# Mutating a nanobody against Galdieria SRP9

The target was the signal recognition particle 9 kDa protein from Galdieria, possibly a single domain of it.

Target sequence: MVYLEEWPVFWSTVQRMYFNKPNKTRYSVKYRSKDGKITLKVTDDQECLQFMLHPNQDLEKLKTINAWFLANMSTLSTEKSAV

Starting nanobody: QVQLVESGGGSVQAGGSLRLSCAASGSISSNSNMGWYRQAPGKQRELVAAILTGGSTYYADFVKGRFTISRDNAKNTVYLQMNSLKPEDTAVYYCKALISSGRSPSRRGDYWGQGTQVTVSS

Here is the predicted structure of the unmutated complex.
């Protein structure tokens, strides 16, 4: 499990993972209401990438990845975990 | 039905250039992810370059700026411009399309061309 701190690195790796293994790539968003932290997680059963969003600064990043997966993986559910 | 037809392969001297084309027939939209893999004898197939949804591009590290992927949506065709070719680039090059057709699973998946040979002589 790898936390990536640079959006461009995270984003390019996510797209590469999907292109290589579209049927195994899964995307989820974890929201923790206690402190408002949002974590993006993408996995293909071999690699697991995570990226921490800063809620006040990174909403465009969240919109970007959600729209991309929706356009590419209309049969994949975006899984949300409420805590 | 989706079919991918590669062309533009051949033999060239080291330092030369080739332009590969991958023409797609059937229902391929500009939202499809398309790319090129290559396989040298005795090696595993490896990703070379891709043009992704939204227009983003990916290149493998070994490309080192020598190859450029592009798309002509009017012709439903993806190109790989290969410059400064090396003998190590000798391989069969395969086009791949990743189709997402909404909730029609029978059309979703990986589609591959038959491959085109690239041979680079020293």
């Amino acid at each position: 499990m790898v936390y990536l701190e640079e959006w461009p690195v995270f984003w390019s790796t996510v797209q590469r993972m999907y292109f290589n293994k579209p049927n195994k790539t899964r995307y989820s968003v974890k929201y923790r209401s206690k402190d408002g932290k949002i974590t993006l997680k993408v996995t293909d059963d071999q690699e697991c990438l995570q990226f921490m969003l800063h809620p006040n600064q990174d909403l465009e990043k969240l919109k970007t990845i959600n729209a991309w997966f929706l356009a590419n993986m209309s049969t994949l559910s975006t899984e949300k975990s409420a805590v | 039905q989706v079919q991918l037809v590669e062309s533009g392969g051949g033999s060239v001297q080291a330092g030369g250039s080739l332009r590969l084309s991958c023409a797609a027939s059937g229902s391929i939209s500009s939202n499809s992810n398309m790319g090129w893999y290559r396989q040298a004898p005795g090696k595993q197939r490896e990703l070379v370059a891709a043009i992704l949804t939204g227009g983003s591009t990916y290149y493998a590290d070994f490309v080192k700026g020598r190859f450029t992927i592009s798309r002509d949506n009017a012709k439903n065709t993806v190109y790989l411009q290969m410059n400064s070719l090396k003998p190590e680039d000798t391989a069969v090059y395969y086009c791949k399309a990743l189709i997402s057709s909404g909730r029609s699973p029978s059309r979703r998946g990986d589609y591959w061309g038959q491959g085109t040979q690239v041979t680079v002589s020293s």

The starting design, a 122-residue VHH, had no reliably predicted position on the target. All structures and outcomes here were computed, and none was confirmed by experiment. Each variant was built on and compared with the working design, the best up to that point. Numbering is sequential along each chain, and mutations always refer to the binder.

## 1. T53V+L98D+G102R

With T53V+L98D+G102R, predicted affinity fell. The mutations added a greasier side chain to CDR2 and opposite charges to CDR3. Neither design docked reliably, so contacts could not explain the drop.

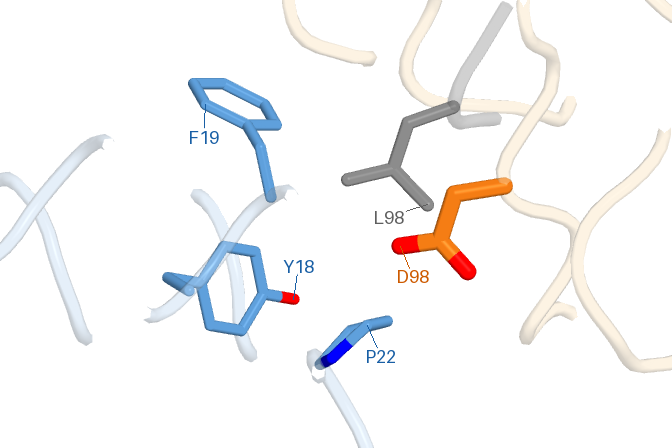
L98D near target Tyr18, Phe19 and Pro22, with the old side chain gray, the new one orange and target residues blue. These views use one predicted model apiece and draw its polar contacts as dashes; a bond that most other predictions lack is treated as absent in the text.

## 2. A50F+K96E+L98E

A50F+K96E+L98E seemed to hurt predicted binding. A bulkier CDR2 and a more acidic CDR3 left the placement uncertain, with no contacts to interpret. The starting sequence remained the working design.

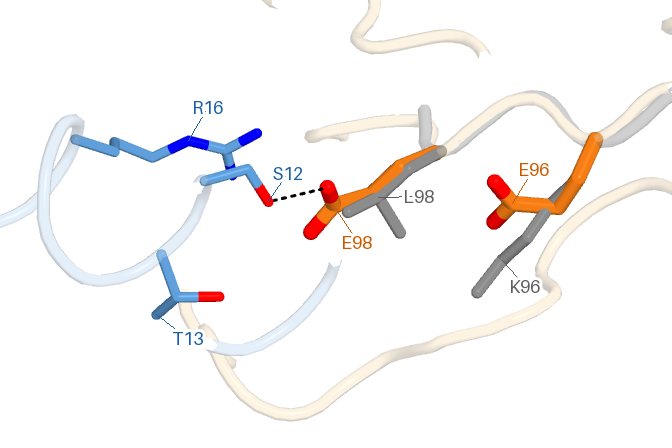
L98E and K96E with target Ser12, Thr13 and Arg16, the old binder overlaid on the new pose.

## 3. M34L+L52F

The M34L+L52F change seemed to help modelled binding greatly. A defined pose emerged, with Phe52 of CDR2 nestled against target Gln15, Phe19, Trp68 and Asn72, while Leu34 of CDR1 only grazed target Phe19. A flat ring plausibly suited this aromatic patch better than leucine, though the mutations were not tested separately. Both were carried forward.

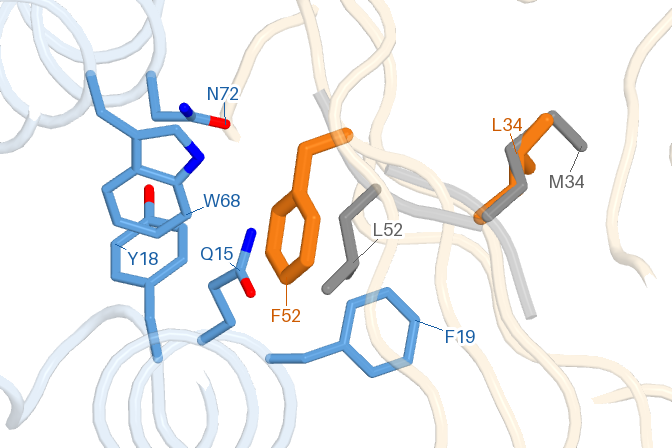
L52F and M34L with target Gln15, Tyr18, Phe19, Trp68 and Asn72.

## 4. S29G+T53V+S100R

With S29G+T53V+S100R, recognition of the target was predicted to improve. In CDR1, position 29 made no lasting contact before or after. Val53, like the threonine, brushed target Ala71 and Asn72. In CDR3, Arg100 traded the serine's faint contact with target Thr75 and Leu76 for an equally faint one with Asn72. These small differences did not explain the gain. All three joined the working design.

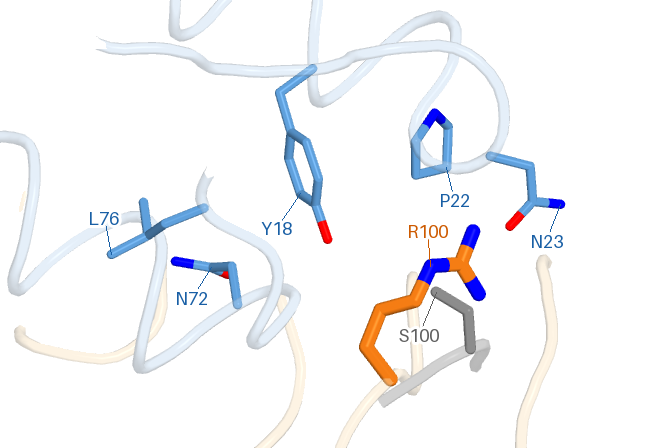
S100R with target Tyr18, Pro22, Asn23, Asn72 and Leu76.

## 5. G35S+L98I+D110W

G35S+L98I+D110W sharply lowered predicted affinity, and the binder no longer docked reliably. Leu98 had rested on target Phe19 and Pro22, with Gly35 at the fringe of Phe19 and Asp110 at the fringe of Pro22. Added bulk or altered branching may have spoiled the fit around these rings.

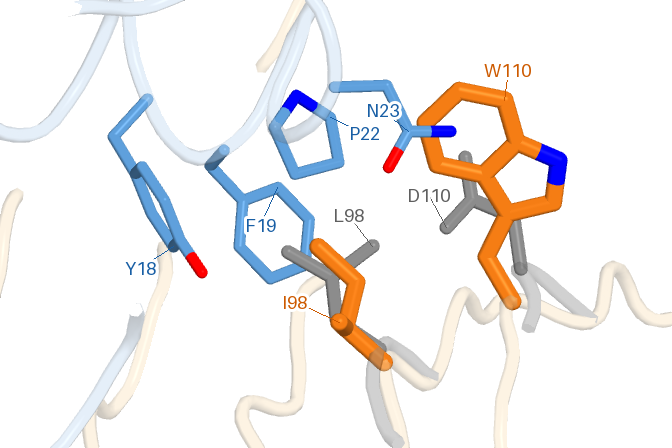
D110W and L98I with target Tyr18, Phe19, Pro22 and Asn23, the variant overlaid on the earlier pose.

## 6. L34F+A50L+K96E

L34F+A50L+K96E appeared very damaging to predicted binding, leaving no settled pose. All three original residues had bordered target Phe19: Leu34 loosely, Ala50 closely, and Lys96 both lying against it and hydrogen-bonding to its backbone. Glutamate cannot donate that bond, and the larger residues may have crowded the ring.

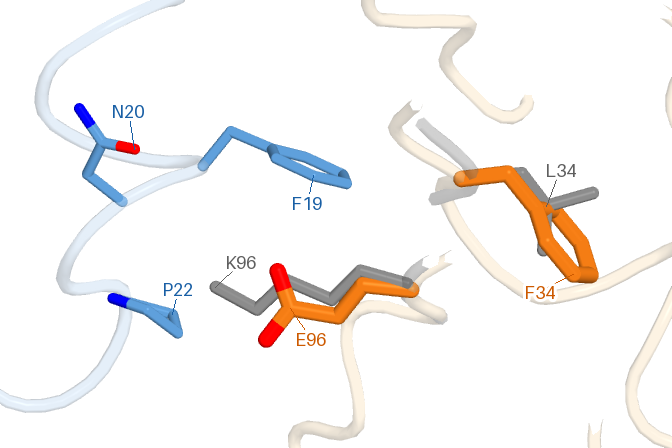
K96E and L34F with target Phe19, Asn20 and Pro22, the variant overlaid on the earlier pose.

## 7. R100Y+D110Y

The R100Y+D110Y change seemed to hurt badly in the prediction. Tyr100 gave up the arginine's light touch on target Asn72, leaning on Thr75 and hydrogen-bonding to its backbone. Tyr110 met target Pro22 more fully than the aspartate had. The pose shifted, however, so these local gains may have come at the expense of the overall fit.

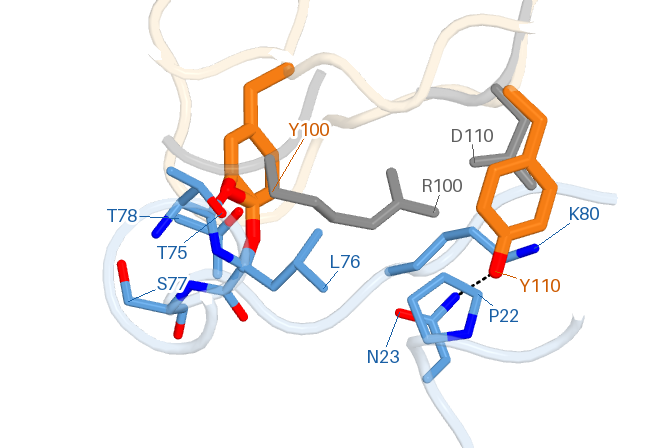
R100Y and D110Y with target Pro22, Asn23 and Thr75 to Thr78, the old binder overlaid on the new pose.

## 8. G35V+Y58N

With G35V+Y58N, recognition was expected to deteriorate severely, and the placement became uncertain. Tyr58 of CDR2 had lain across target Ser12, Gln15 and Arg16, a stretch of helix that asparagine is probably too small to cover. Valine also added bulk where Gly35 had skirted target Phe19.

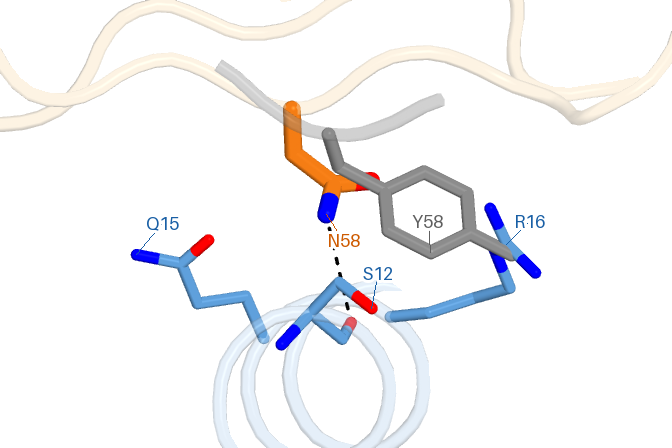
Y58N with target Ser12, Gln15 and Arg16.

## 9. N33R+A50V+R100T

Predicted affinity dropped steeply with N33R+A50V+R100T, and no dependable pose remained. Asn33 of CDR1 had touched target Phe19 and hydrogen-bonded to Asn72, a space that may not accommodate a long, charged arginine. Ala50 was again enlarged beside target Phe19, and Arg100, marginal at target Asn72, was shortened.

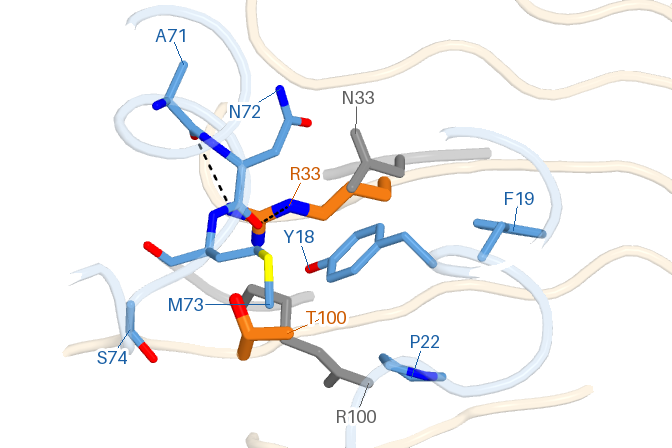
N33R and R100T with target Tyr18, Phe19, Pro22 and Ala71 to Ser74.

## 10. F52T+S101D

F52T+S101D seemed to weaken modelled binding greatly, and the docking lost definition. Ser101 had made no persistent contact, whereas Phe52 had sat against target Gln15, Phe19 and Trp68. Replacing that ring with a small polar side chain was the likelier cause, although the added charge could have contributed.

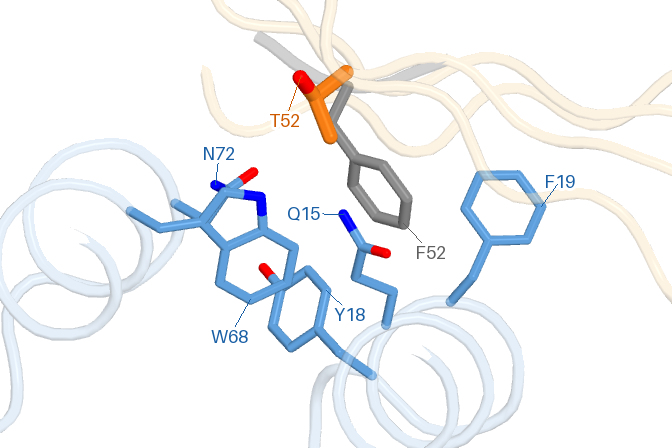
F52T with target Gln15, Tyr18, Phe19, Trp68 and Asn72, the variant overlaid on the earlier pose.

## 11. G35S+R100K

The G35S+R100K change was predicted to do considerable harm, again without a reliable pose. Gly35 had only skimmed target Phe19, and Arg100 target Asn72. Lysine kept the charge, and every variant with a side chain at position 35 had fared badly, suggesting little room there. The loss of arginine may also have mattered.

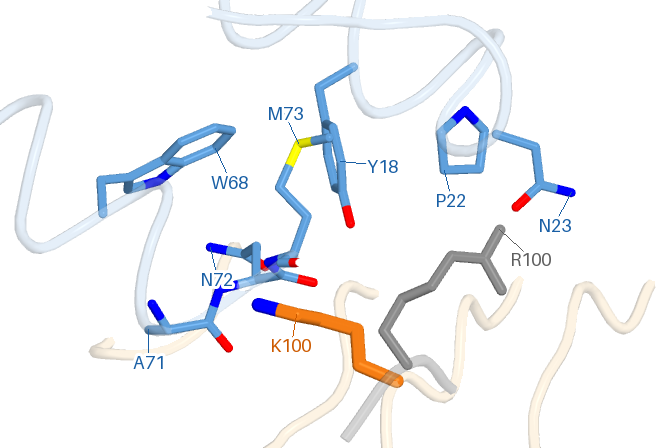
R100K with target Tyr18, Pro22, Asn23, Trp68 and Ala71 to Met73, the variant overlaid on the earlier pose.

## 12. L34M+K96M

Under L34M+K96M, computed recognition deteriorated markedly. The restored Met34 grazed target Phe19 much as leucine had. Met96 kept the lysine's contact with Phe19 but lost its backbone hydrogen bond, and the pose moved. The lysine's amino group may therefore have helped hold the binder in register.

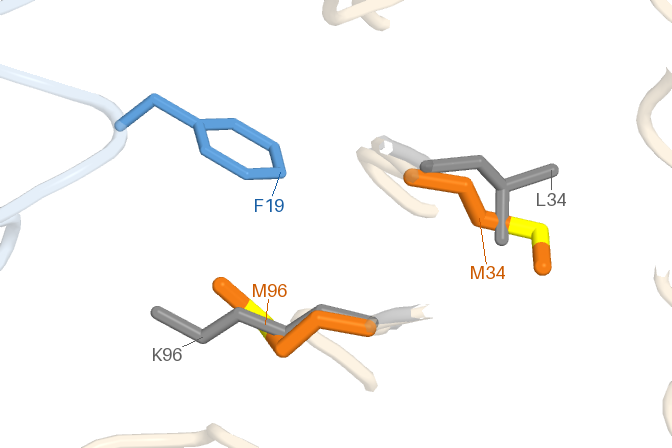
K96M and L34M with target Phe19, the old binder overlaid on the new pose.

## 13. N33L+S104N

With N33L+S104N, predicted affinity rose. Leu33 gave up the asparagine's hydrogen bond to target Asn72 but lay against Tyr18 as well as Phe19, a natural setting for a hydrophobic side chain. Val53 now pressed on target Asn72 and bonded to it through its own backbone, and Arg100 gained a hydrogen bond to the backbone of target Ser74. Position 104 of CDR3 had no lasting contact either way, making Leu33 the more plausible, though unproven, cause. Both mutations were carried forward.

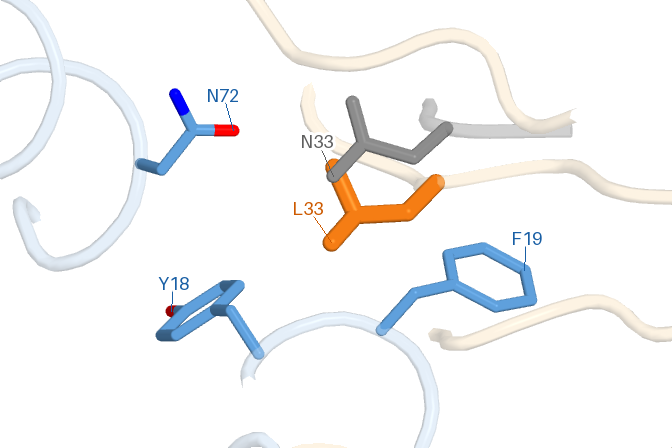
N33L with target Tyr18, Phe19 and Asn72.

## 14. L33I+V53P

L33I+V53P looked strongly detrimental to predicted binding. Ile33 kept the contacts with target Tyr18 and Phe19 and added Asn72. Pro53, however, lost the valine's snug fit against target Ala71 and Asn72, along with the backbone hydrogen bond. Proline has no amide hydrogen and constrains the loop, which may explain why neighboring Phe52 left target Tyr18 and Asn72. Arg100 also lost its bond to target Ser74.

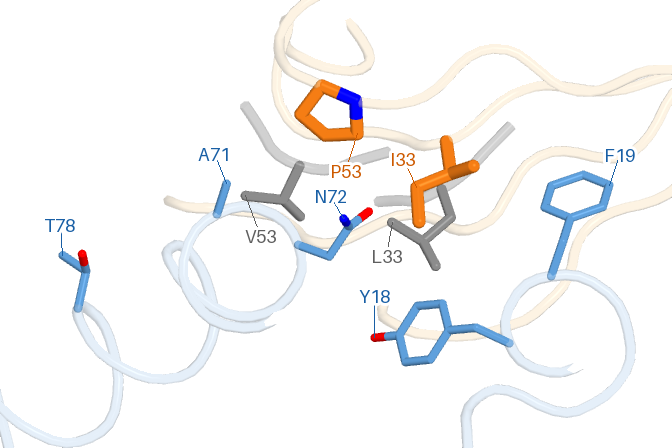
L33I and V53P with target Tyr18, Phe19, Ala71, Asn72 and Thr78.

## 15. G55N+R107Y

The G55N+R107Y change seemed to hurt modelled binding. Position 55 of CDR2 stayed clear of the target, and Tyr107 of CDR3 lost the arginine's contact with target Asn23. The pose shifted, separating Phe52 from target Tyr18 and breaking the bonds from Arg100 to the backbone of target Asn72 and Ser74. These indirect losses probably contributed.

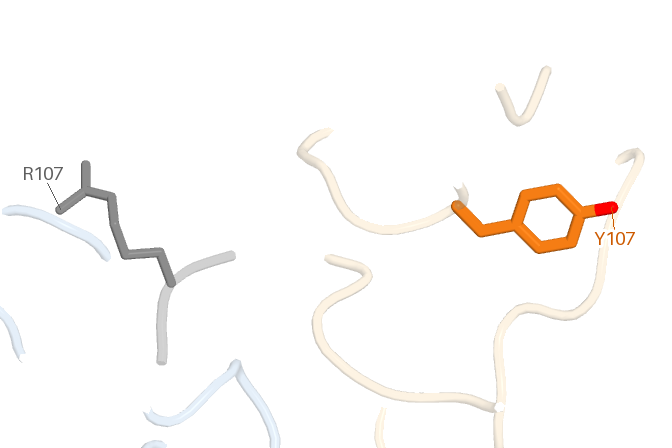
R107Y, with the old binder overlaid on the new pose and no target residue close enough to draw.

## 16. S101N+R107Y

With S101N+R107Y, recognition was predicted to deteriorate. Position 101 still made no lasting contact. Where Arg107 had rested on target Asn23, Tyr107 reached Tyr18 and Pro22 and formed hydrogen bonds with Asn23 and the Asn72 backbone. Binder Arg108, though, lost its own hold on Pro22, Asn23 and Asn72. The tyrosine apparently displaced a neighbor already doing that job.

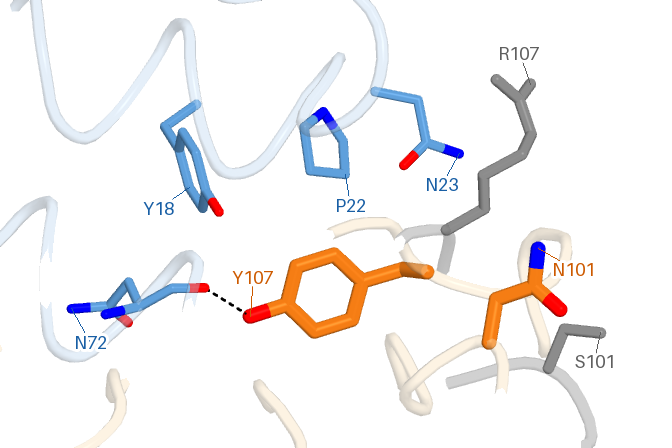
R107Y and S101N with target Tyr18, Pro22, Asn23 and Asn72.

## 17. G54R+L98G+R107Y

G54R+L98G+R107Y lowered predicted affinity. Arg54 gave CDR2 a new contact with target Ala71, but Gly98 left Phe19 and Pro22 and Tyr107 left Asn23. In the shifted pose, Arg100 replaced Arg108 at target Pro22 and Asn23 while losing its bond to Ser74, and Ser101 met target Thr75. The rearrangement apparently did not make up for the lost contacts.

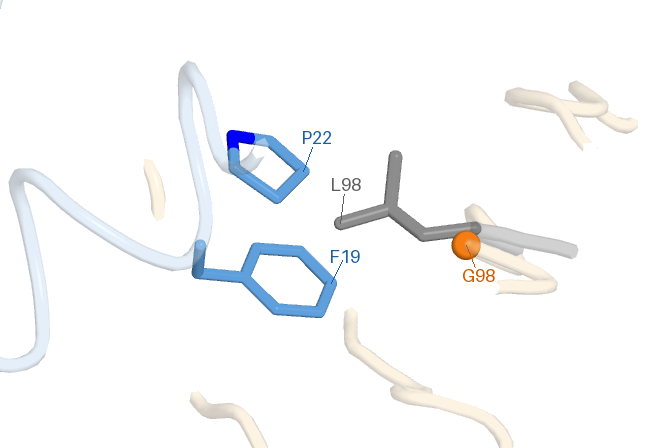
L98G with target Phe19 and Pro22.

## 18. F52L+Y58H+S106K

F52L+Y58H+S106K seemed to hurt predicted binding severely, and the placement became unreliable. Phe52 had spanned target Gln15, Tyr18, Phe19, Trp68 and Asn72, and Tyr58 had covered Ser12, Gln15 and Arg16. Ser106 had only brushed target Asn23 and Thr75. Shrinking both CDR2 aromatics was the likelier cause, consistent with the earlier variants at those positions.

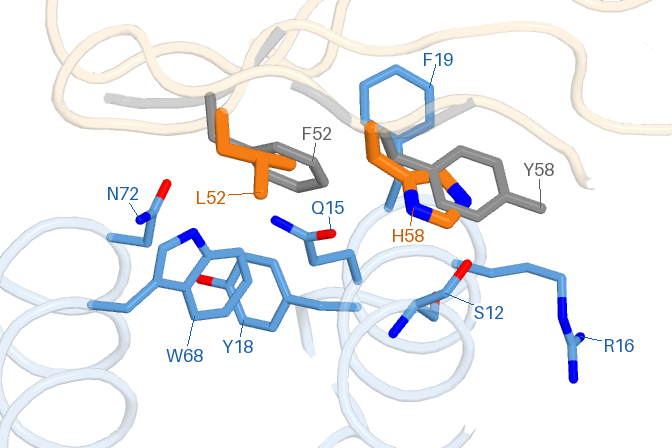
F52L and Y58H with target Ser12, Gln15, Arg16, Tyr18, Phe19, Trp68 and Asn72, the variant overlaid on the earlier pose.

## 19. S30E+S56A+L98V

The S30E+S56A+L98V change seemed to do substantial harm to computed binding. Glu30 lost the serine's faint contact with target Ser77 and Glu79, perhaps through charge repulsion. Ala56 lacked the hydroxyl that had bonded to target Trp68, and the shorter Val98 kept target Pro22 but no longer reached Phe19. The pose moved, Arg107 left target Asn23, and Arg108 lost its bond to the Asn72 backbone.

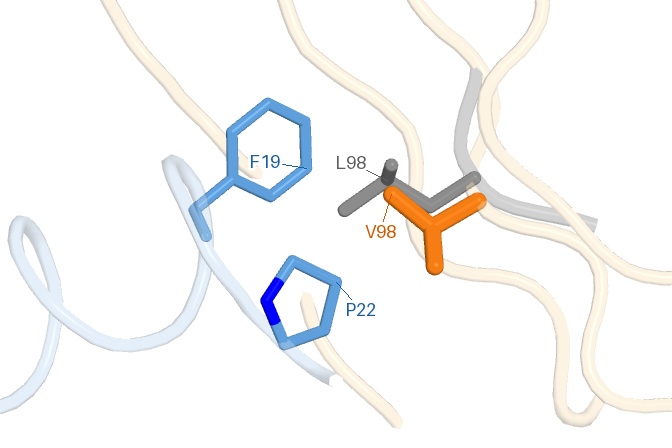
L98V with target Phe19 and Pro22.

## The final design

The best design was variant 13, carrying S29G+N33L+M34L+L52F+T53V+S100R+S104N. Its predicted binding was far better than that of the start, and its interface was modelled with confidence.

Final sequence: QVQLVESGGGSVQAGGSLRLSCAASGSIGSNSLLGWYRQAPGKQRELVAAIFVGGSTYYADFVKGRFTISRDNAKNTVYLQMNSLKPEDTAVYYCKALIRSGRNPSRRGDYWGQGTQVTVSS

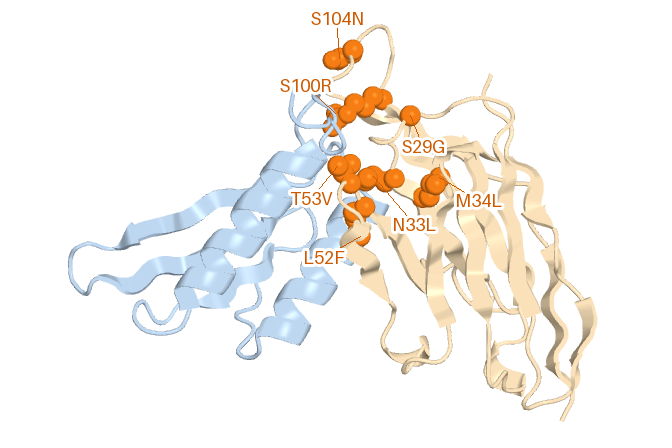
The whole final complex, with the target pale blue, the binder pale orange and the side chains that differ from the start as orange spheres.

## What the predictions favor

The predictions favor a close hydrophobic fit around target Phe19, supplied by binder Leu33, Ala50, Phe52, Leu98 and the chain of Lys96, whose amino group can also bond to the target backbone. Framework Tyr37 and Leu47 complete the enclosure, with Tyr37 also bonding to target Asn20. CDR2 appears to need large aromatics at 52 and 58, the former reaching target Tyr18 and Trp68 and the latter covering Ser12, Gln15 and Arg16.

Around this core, the favored design keeps a hydroxyl at 56 for target Trp68 and a valine at 53 whose backbone bonds to target Asn72. Arg100 and Arg108 donate hydrogen bonds to the target backbone around Asn72 and Ser74, and Arg107 rests on target Asn23.

The predictions argue against enlarging binder positions 35 or 50, shrinking 52 or 58, replacing Lys96, Leu98 or Arg100, and placing proline at 53 or tyrosine at 107. These mutations all came in combinations, so each preference is an inference. New contacts generally did not pay when they moved the pose or displaced existing ones.